User: The target is an archaeal thioredoxin: MELKFFESPTCPDCPAAKKNVKEILAKFKLLEKLKFFDISTDDGRIESLNCMVMGSPTLVVDEEVITKDILLDAKKLENELKGRIN

The starting nanobody (VHH) is: QVQLQESGGGLVQAGGSLRVSCAASGRLSNVVIMAWFRQAPGKEREFLAAMKPGGLTYYGDSVRGRFTISRDYAKNSVDLQLDGLRPEDTAVYYCAARAKRPKPFRRTWKIYWGQGTQVTVSS

How does it sit on the target?

Expert: The structures here are computed, and every statement about binding is a prediction drawn from a modeled interface. Numbering runs sequentially along each chain, without an antibody scheme.

The nanobody surrounds the target's Met52 with Ile33, Ala35, Phe37, Ala96, Arg98 and Ile111. Its Phe47 and Tyr58 rest against the target's Leu49, while Ile33, Lys52 and Tyr58 meet Met54. CDR3 follows a target strand, where the binder's Trp109 pairs backbone to backbone with Val65. The binder's Asp61, Arg101 and Arg107 form salt bridges with the target's Arg45, Glu64 and Asp69, respectively.

User: The first trial changes the binder's isoleucine 111 to leucine. What happens?

Expert: Predicted binding is about the same, so the start remains the parent, the best design so far. In CDR3, Ile111 lies against the target's Met52, whereas leucine only grazes Met52 and Glu63. The binder's Arg106 gains contact with Glu80, and its Tyr59 loses a backbone hydrogen bond to Arg45.

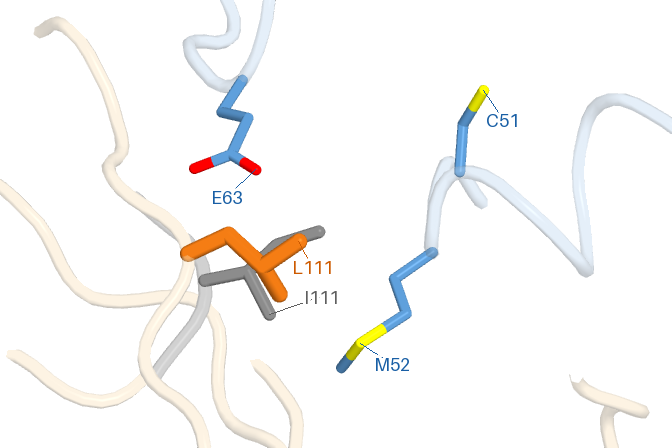
Isoleucine 111 to leucine near the target's Cys51, Met52 and Glu63, with the old side chain gray, the new one orange and target residues blue. These views use one predicted model apiece and draw its polar contacts as dashes; some don't hold up in repeat predictions, and the text doesn't count them.

User: What about tyrosine 58 to histidine, in CDR2?

Expert: It scores below the parent. Tyrosine covers the target's Leu49 and Met54, and the smaller, more polar histidine may suit that greasy patch less well. The variant has no reliable placement to confirm this.

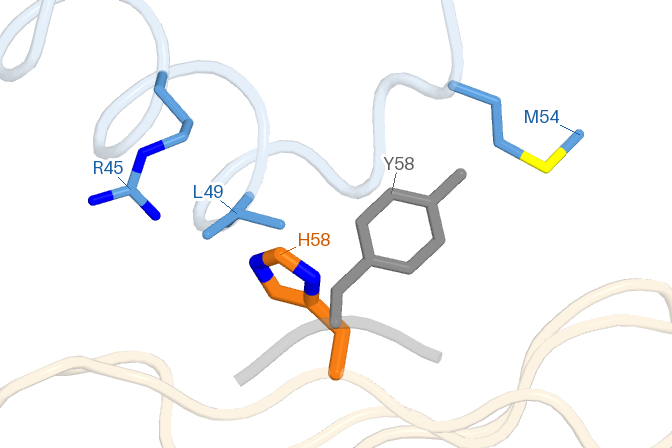
Tyrosine 58 to histidine, with the target's Arg45, Leu49 and Met54.

User: And proline 104 to leucine?

Expert: The prediction is essentially unchanged. Neither residue at this CDR3 position keeps a lasting contact with the target.

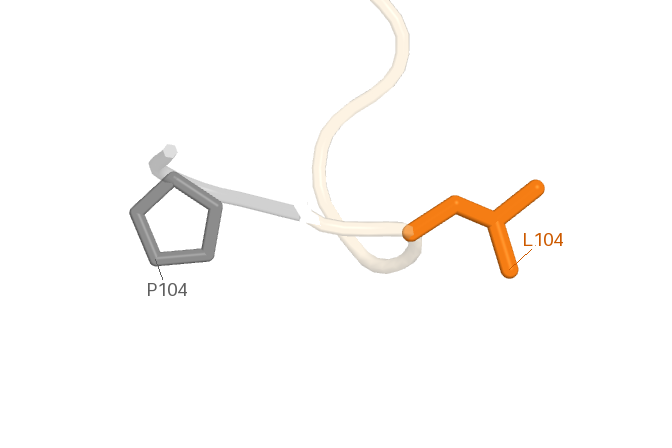
Proline 104 to leucine, with the old binder laid onto the new pose and no target residue close enough to draw.

User: How does tryptophan 109 to glycine fare?

Expert: This mutation is predicted to boost binding, and the variant becomes the parent. Glycine gives up the ring's contacts with the target's Val65 and Thr67 but keeps the backbone hydrogen bond to Val65. The binder's Arg98 also stops resting against Met52. Lost contacts alone don't explain a gain, though removing the bulk may let CDR3 settle more easily along the strand.

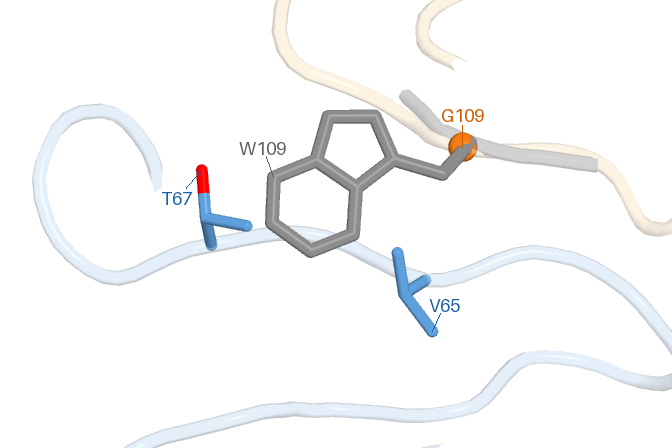
Tryptophan 109 to glycine, with the target's Val65 and Thr67.

User: What does arginine 98 to leucine do?

Expert: It scores far below the new parent. This CDR3 arginine hydrogen-bonds to the backbone of the target's Cys51, Met52 and Glu63 and leans on Val65. Leucine's side chain cannot donate hydrogen bonds, which may be why no dependable pose emerges.

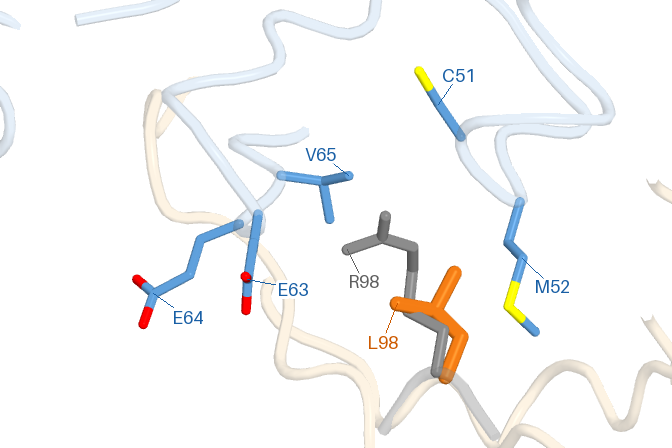
Arginine 98 to leucine, laid onto the parent's pose, with the target's Cys51, Met52, Glu63, Glu64 and Val65.

User: And alanine 96 to methionine?

Expert: Predicted binding is greatly diminished. Ala96, at the base of CDR3, sits directly against the target's Met52. The variant's placement is uncertain, but a long side chain probably takes up space that Met52 needs.

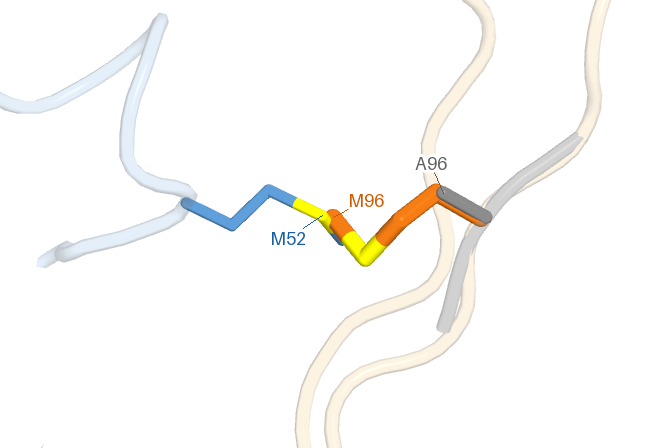
Alanine 96 to methionine, laid onto the parent's pose, with the target's Met52.

User: What about alanine 35 to isoleucine, in CDR1?

Expert: This also scores far below the parent. Ala35 is another small residue touching the target's Met52. With no trustworthy pose for the variant, crowding by the branched isoleucine is a plausible but unconfirmed cause.

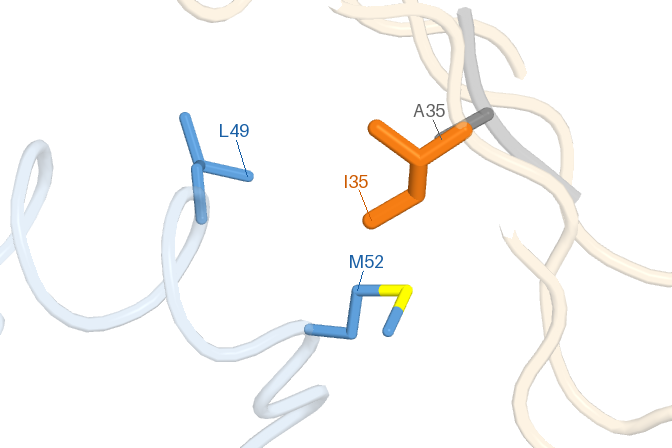
Alanine 35 to isoleucine, with the target's Leu49 and Met52.

User: How does lysine 52 to aspartate do?

Expert: It scores level with the parent. The binder's Lys52, in CDR2, lies against the target's Met54, while aspartate makes no consistent contact. Neither that contact nor the positive charge seems to matter much.

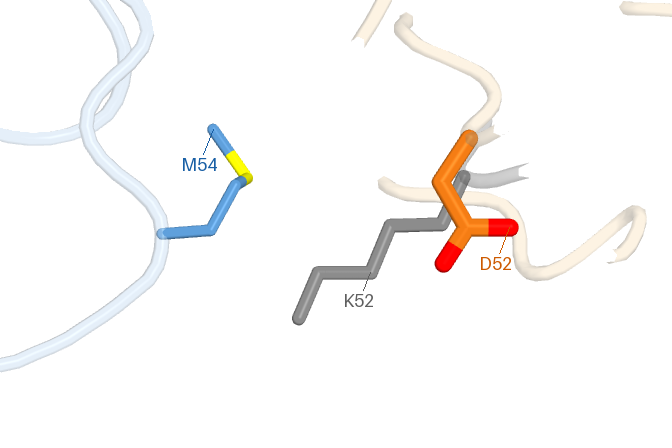
Lysine 52 to aspartate, with the target's Met54.

User: And lysine 52 to glutamine?

Expert: Predicted binding again holds steady, so lysine stays. Glutamine only brushes the target's Met54. Elsewhere, the binder's Arg101 and Arg107 lose close packing with Glu64 and Ile70, respectively, at no evident cost.

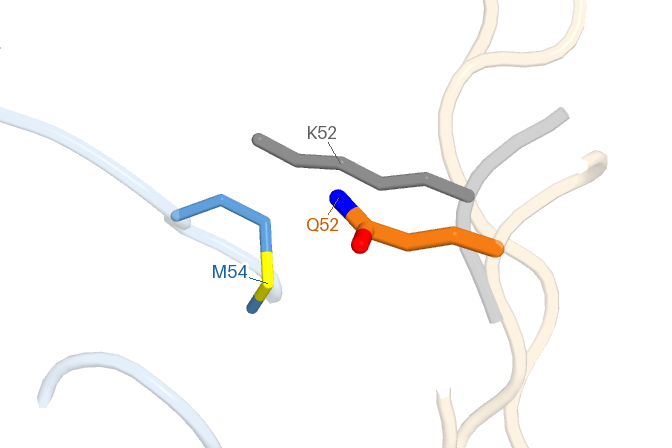
Lysine 52 to glutamine, with the target's Met54.

User: What happens with glycine 109 to tyrosine?

Expert: It is predicted to diminish binding. Tyrosine keeps the backbone bond to the target's Val65 and adds ring contacts with Val65 and Thr67, and the binder's Ile111 gains a backbone bond to Glu63. However, Arg98 loses its hydrogen bonds to Cys51 and Glu63, which may outweigh those additions.

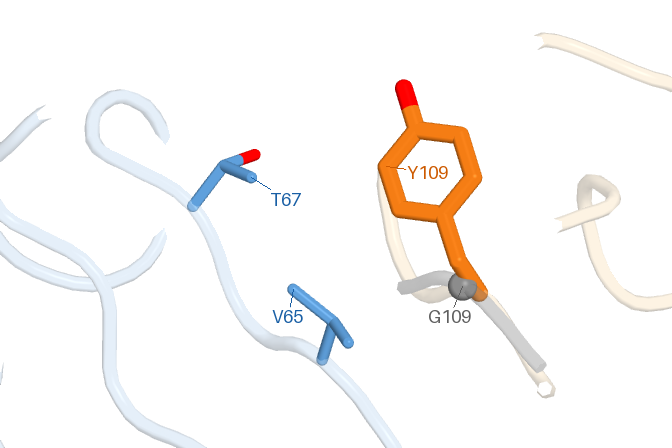
Glycine 109 to tyrosine, with the target's Val65 and Thr67.

User: What about arginine 98 to methionine?

Expert: The variant falls far below the parent and cannot be placed with confidence. Methionine is long and flexible like arginine, but lacks the guanidinium group that bonds to the target's backbone. Length alone appears insufficient.

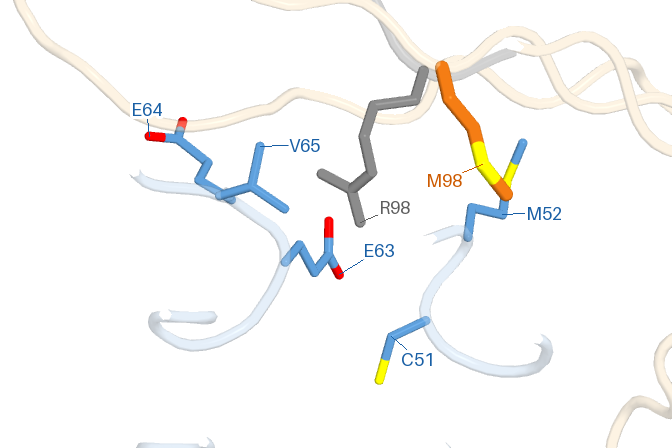
Arginine 98 to methionine, laid onto the parent's pose, with the target's Cys51, Met52, Glu63, Glu64 and Val65.

User: And lysine 110 to arginine, in CDR3?

Expert: It scores below the parent. Lysine only skims the target's Glu63 and Glu64, whereas arginine forms a salt bridge with Glu64. Meanwhile the binder's Arg98 loses its bonds to the backbone of Cys51 and Glu63, so the new bridge may cost more than it brings.

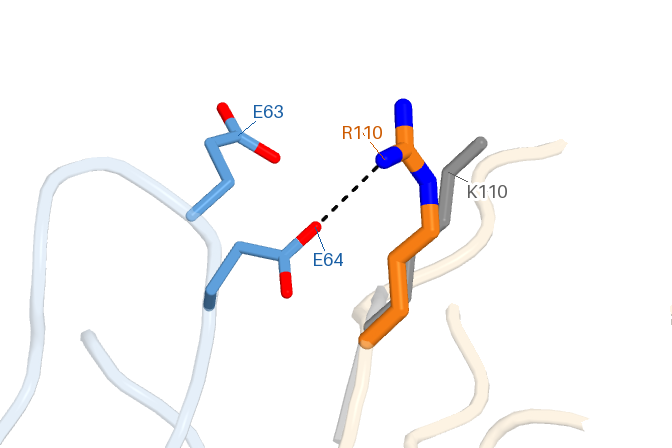
Lysine 110 to arginine, with the target's Glu63 and Glu64.

User: How does tyrosine 59 to glutamine fare?

Expert: No real change in binding is predicted. In this parent, Tyr59 of CDR2 is only at the fringe of the target's Arg45 and Leu49, and glutamine keeps just a faint contact with Arg45.

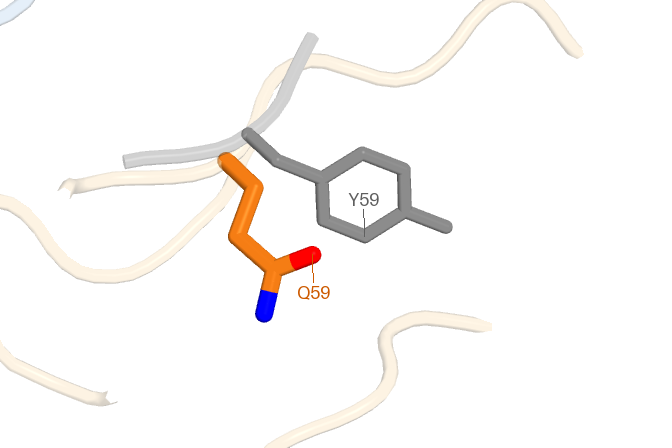
Tyrosine 59 to glutamine, with no target residue close enough to draw.

User: What does glycine 109 to valine do?

Expert: It is predicted to diminish binding. Valine keeps the backbone bond and adds side-chain contact with the target's Val65. The binder's Arg98 regains contact with Met52 but loses its bond to Glu63. Tryptophan, tyrosine and valine all trail glycine, suggesting that a side chain here hampers the loop's fit.

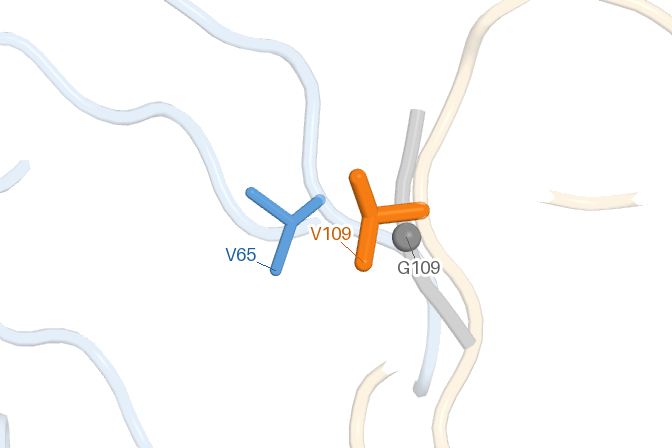
Glycine 109 to valine, with the target's Val65.

User: And arginine 98 to tyrosine?

Expert: It scores far below the parent, with no settled pose. Tyrosine can donate a hydrogen bond, but a hydroxyl on a rigid ring probably cannot reproduce arginine's reach across the target's Cys51, Met52 and Glu63.

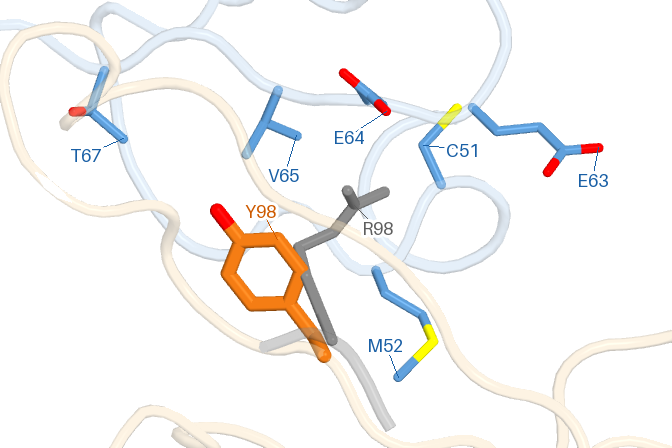
Arginine 98 to tyrosine, laid onto the parent's pose, with the target's Cys51, Met52, Glu63, Glu64, Val65 and Thr67.

User: What about tyrosine 58 to valine?

Expert: Predicted binding is diminished. Valine still touches the target's Leu49 but no longer reaches Met54, while the binder's Arg98 picks up contact with Met52. Together with histidine, this suggests the patch favors a large, mostly nonpolar ring.

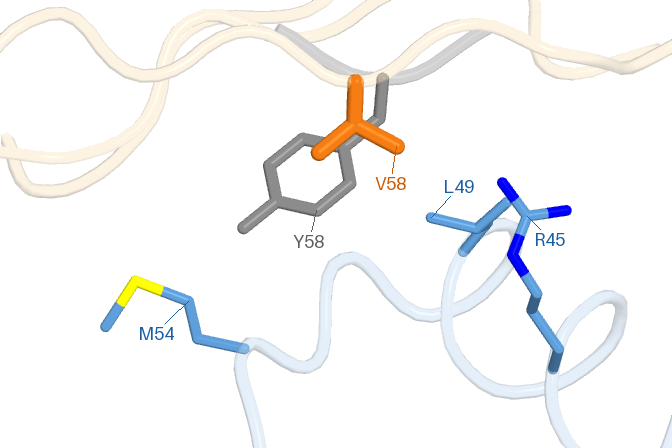
Tyrosine 58 to valine, with the target's Arg45, Leu49 and Met54.

User: How does arginine 98 to glutamate do?

Expert: It scores far below the parent, and its pose is unreliable. Glutamate cannot donate the hydrogen bonds that arginine makes to the target's backbone, and its negative charge would likely be unwelcome near Glu63 and Glu64.

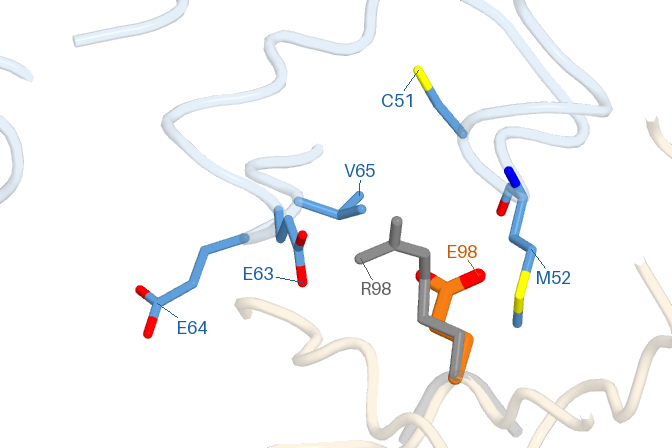
Arginine 98 to glutamate, with the target's Cys51, Met52, Glu63, Glu64 and Val65.

User: And isoleucine 111 to arginine?

Expert: This scores above the parent and replaces it. Like isoleucine, arginine lies against the target's Met52. It also hydrogen-bonds to the backbone of Asn50 and engages Glu63 through packing, a salt bridge and a backbone-to-backbone bond. Since leucine makes no difference here, the gain probably comes from adding a charged tip while keeping a nonpolar stem.

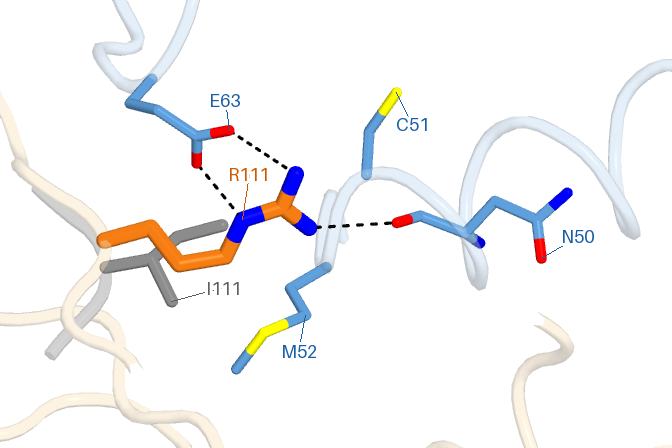
Isoleucine 111 to arginine, with the target's Asn50, Cys51, Met52 and Glu63.

User: What does proline 104 to leucine do in this parent?

Expert: Predicted binding stays about the same, so proline is kept. As before, neither side chain holds a contact with the target.

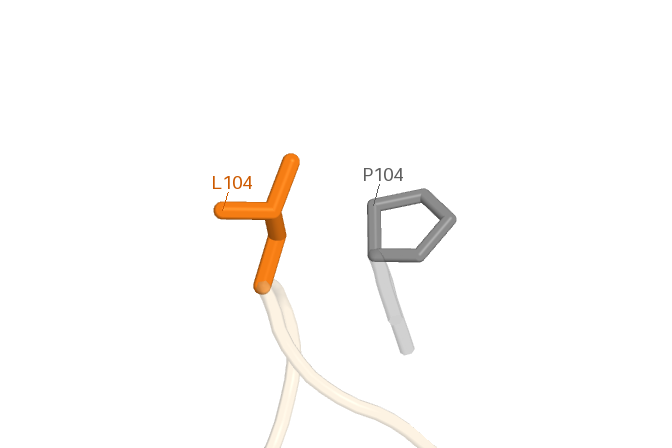
Proline 104 to leucine, with no target residue close enough to draw.

User: Which design is best overall?

Expert: The one carrying tryptophan 109 to glycine and isoleucine 111 to arginine. It scores far above the start, although its predicted interface is only moderately confident.

Its sequence is: QVQLQESGGGLVQAGGSLRVSCAASGRLSNVVIMAWFRQAPGKEREFLAAMKPGGLTYYGDSVRGRFTISRDYAKNSVDLQLDGLRPEDTAVYYCAARAKRPKPFRRTGKRYWGQGTQVTVSS

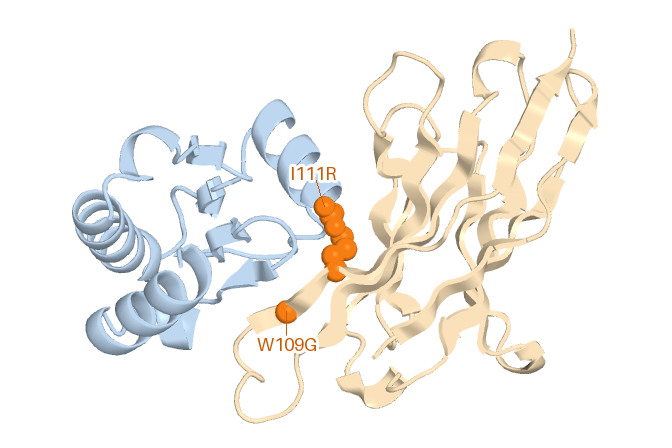
The final complex, with the target pale blue, the binder pale orange and side chains that differ from the start as orange spheres.

User: What does this target want from a binder?

Expert: The predictions favor a roomy, nonpolar pocket for the target's Met52, with small alanines at binder positions 35 and 96, and tyrosine at 58 spanning the target's Leu49 and Met54. In CDR3, they favor Arg98 bonding to the target's backbone, Gly109 pairing with Val65, and Arg111 linking Asn50, Met52 and Glu63. Binder positions 52, 59 and 104 tolerate the substitutions tried.

They disfavor bulk at 35, 96 or 109, smaller residues at 58, and every tested replacement of Arg98. An added contact, such as the salt bridge from arginine at 110, appears not to be worth having when it disturbs Arg98's hydrogen bonds.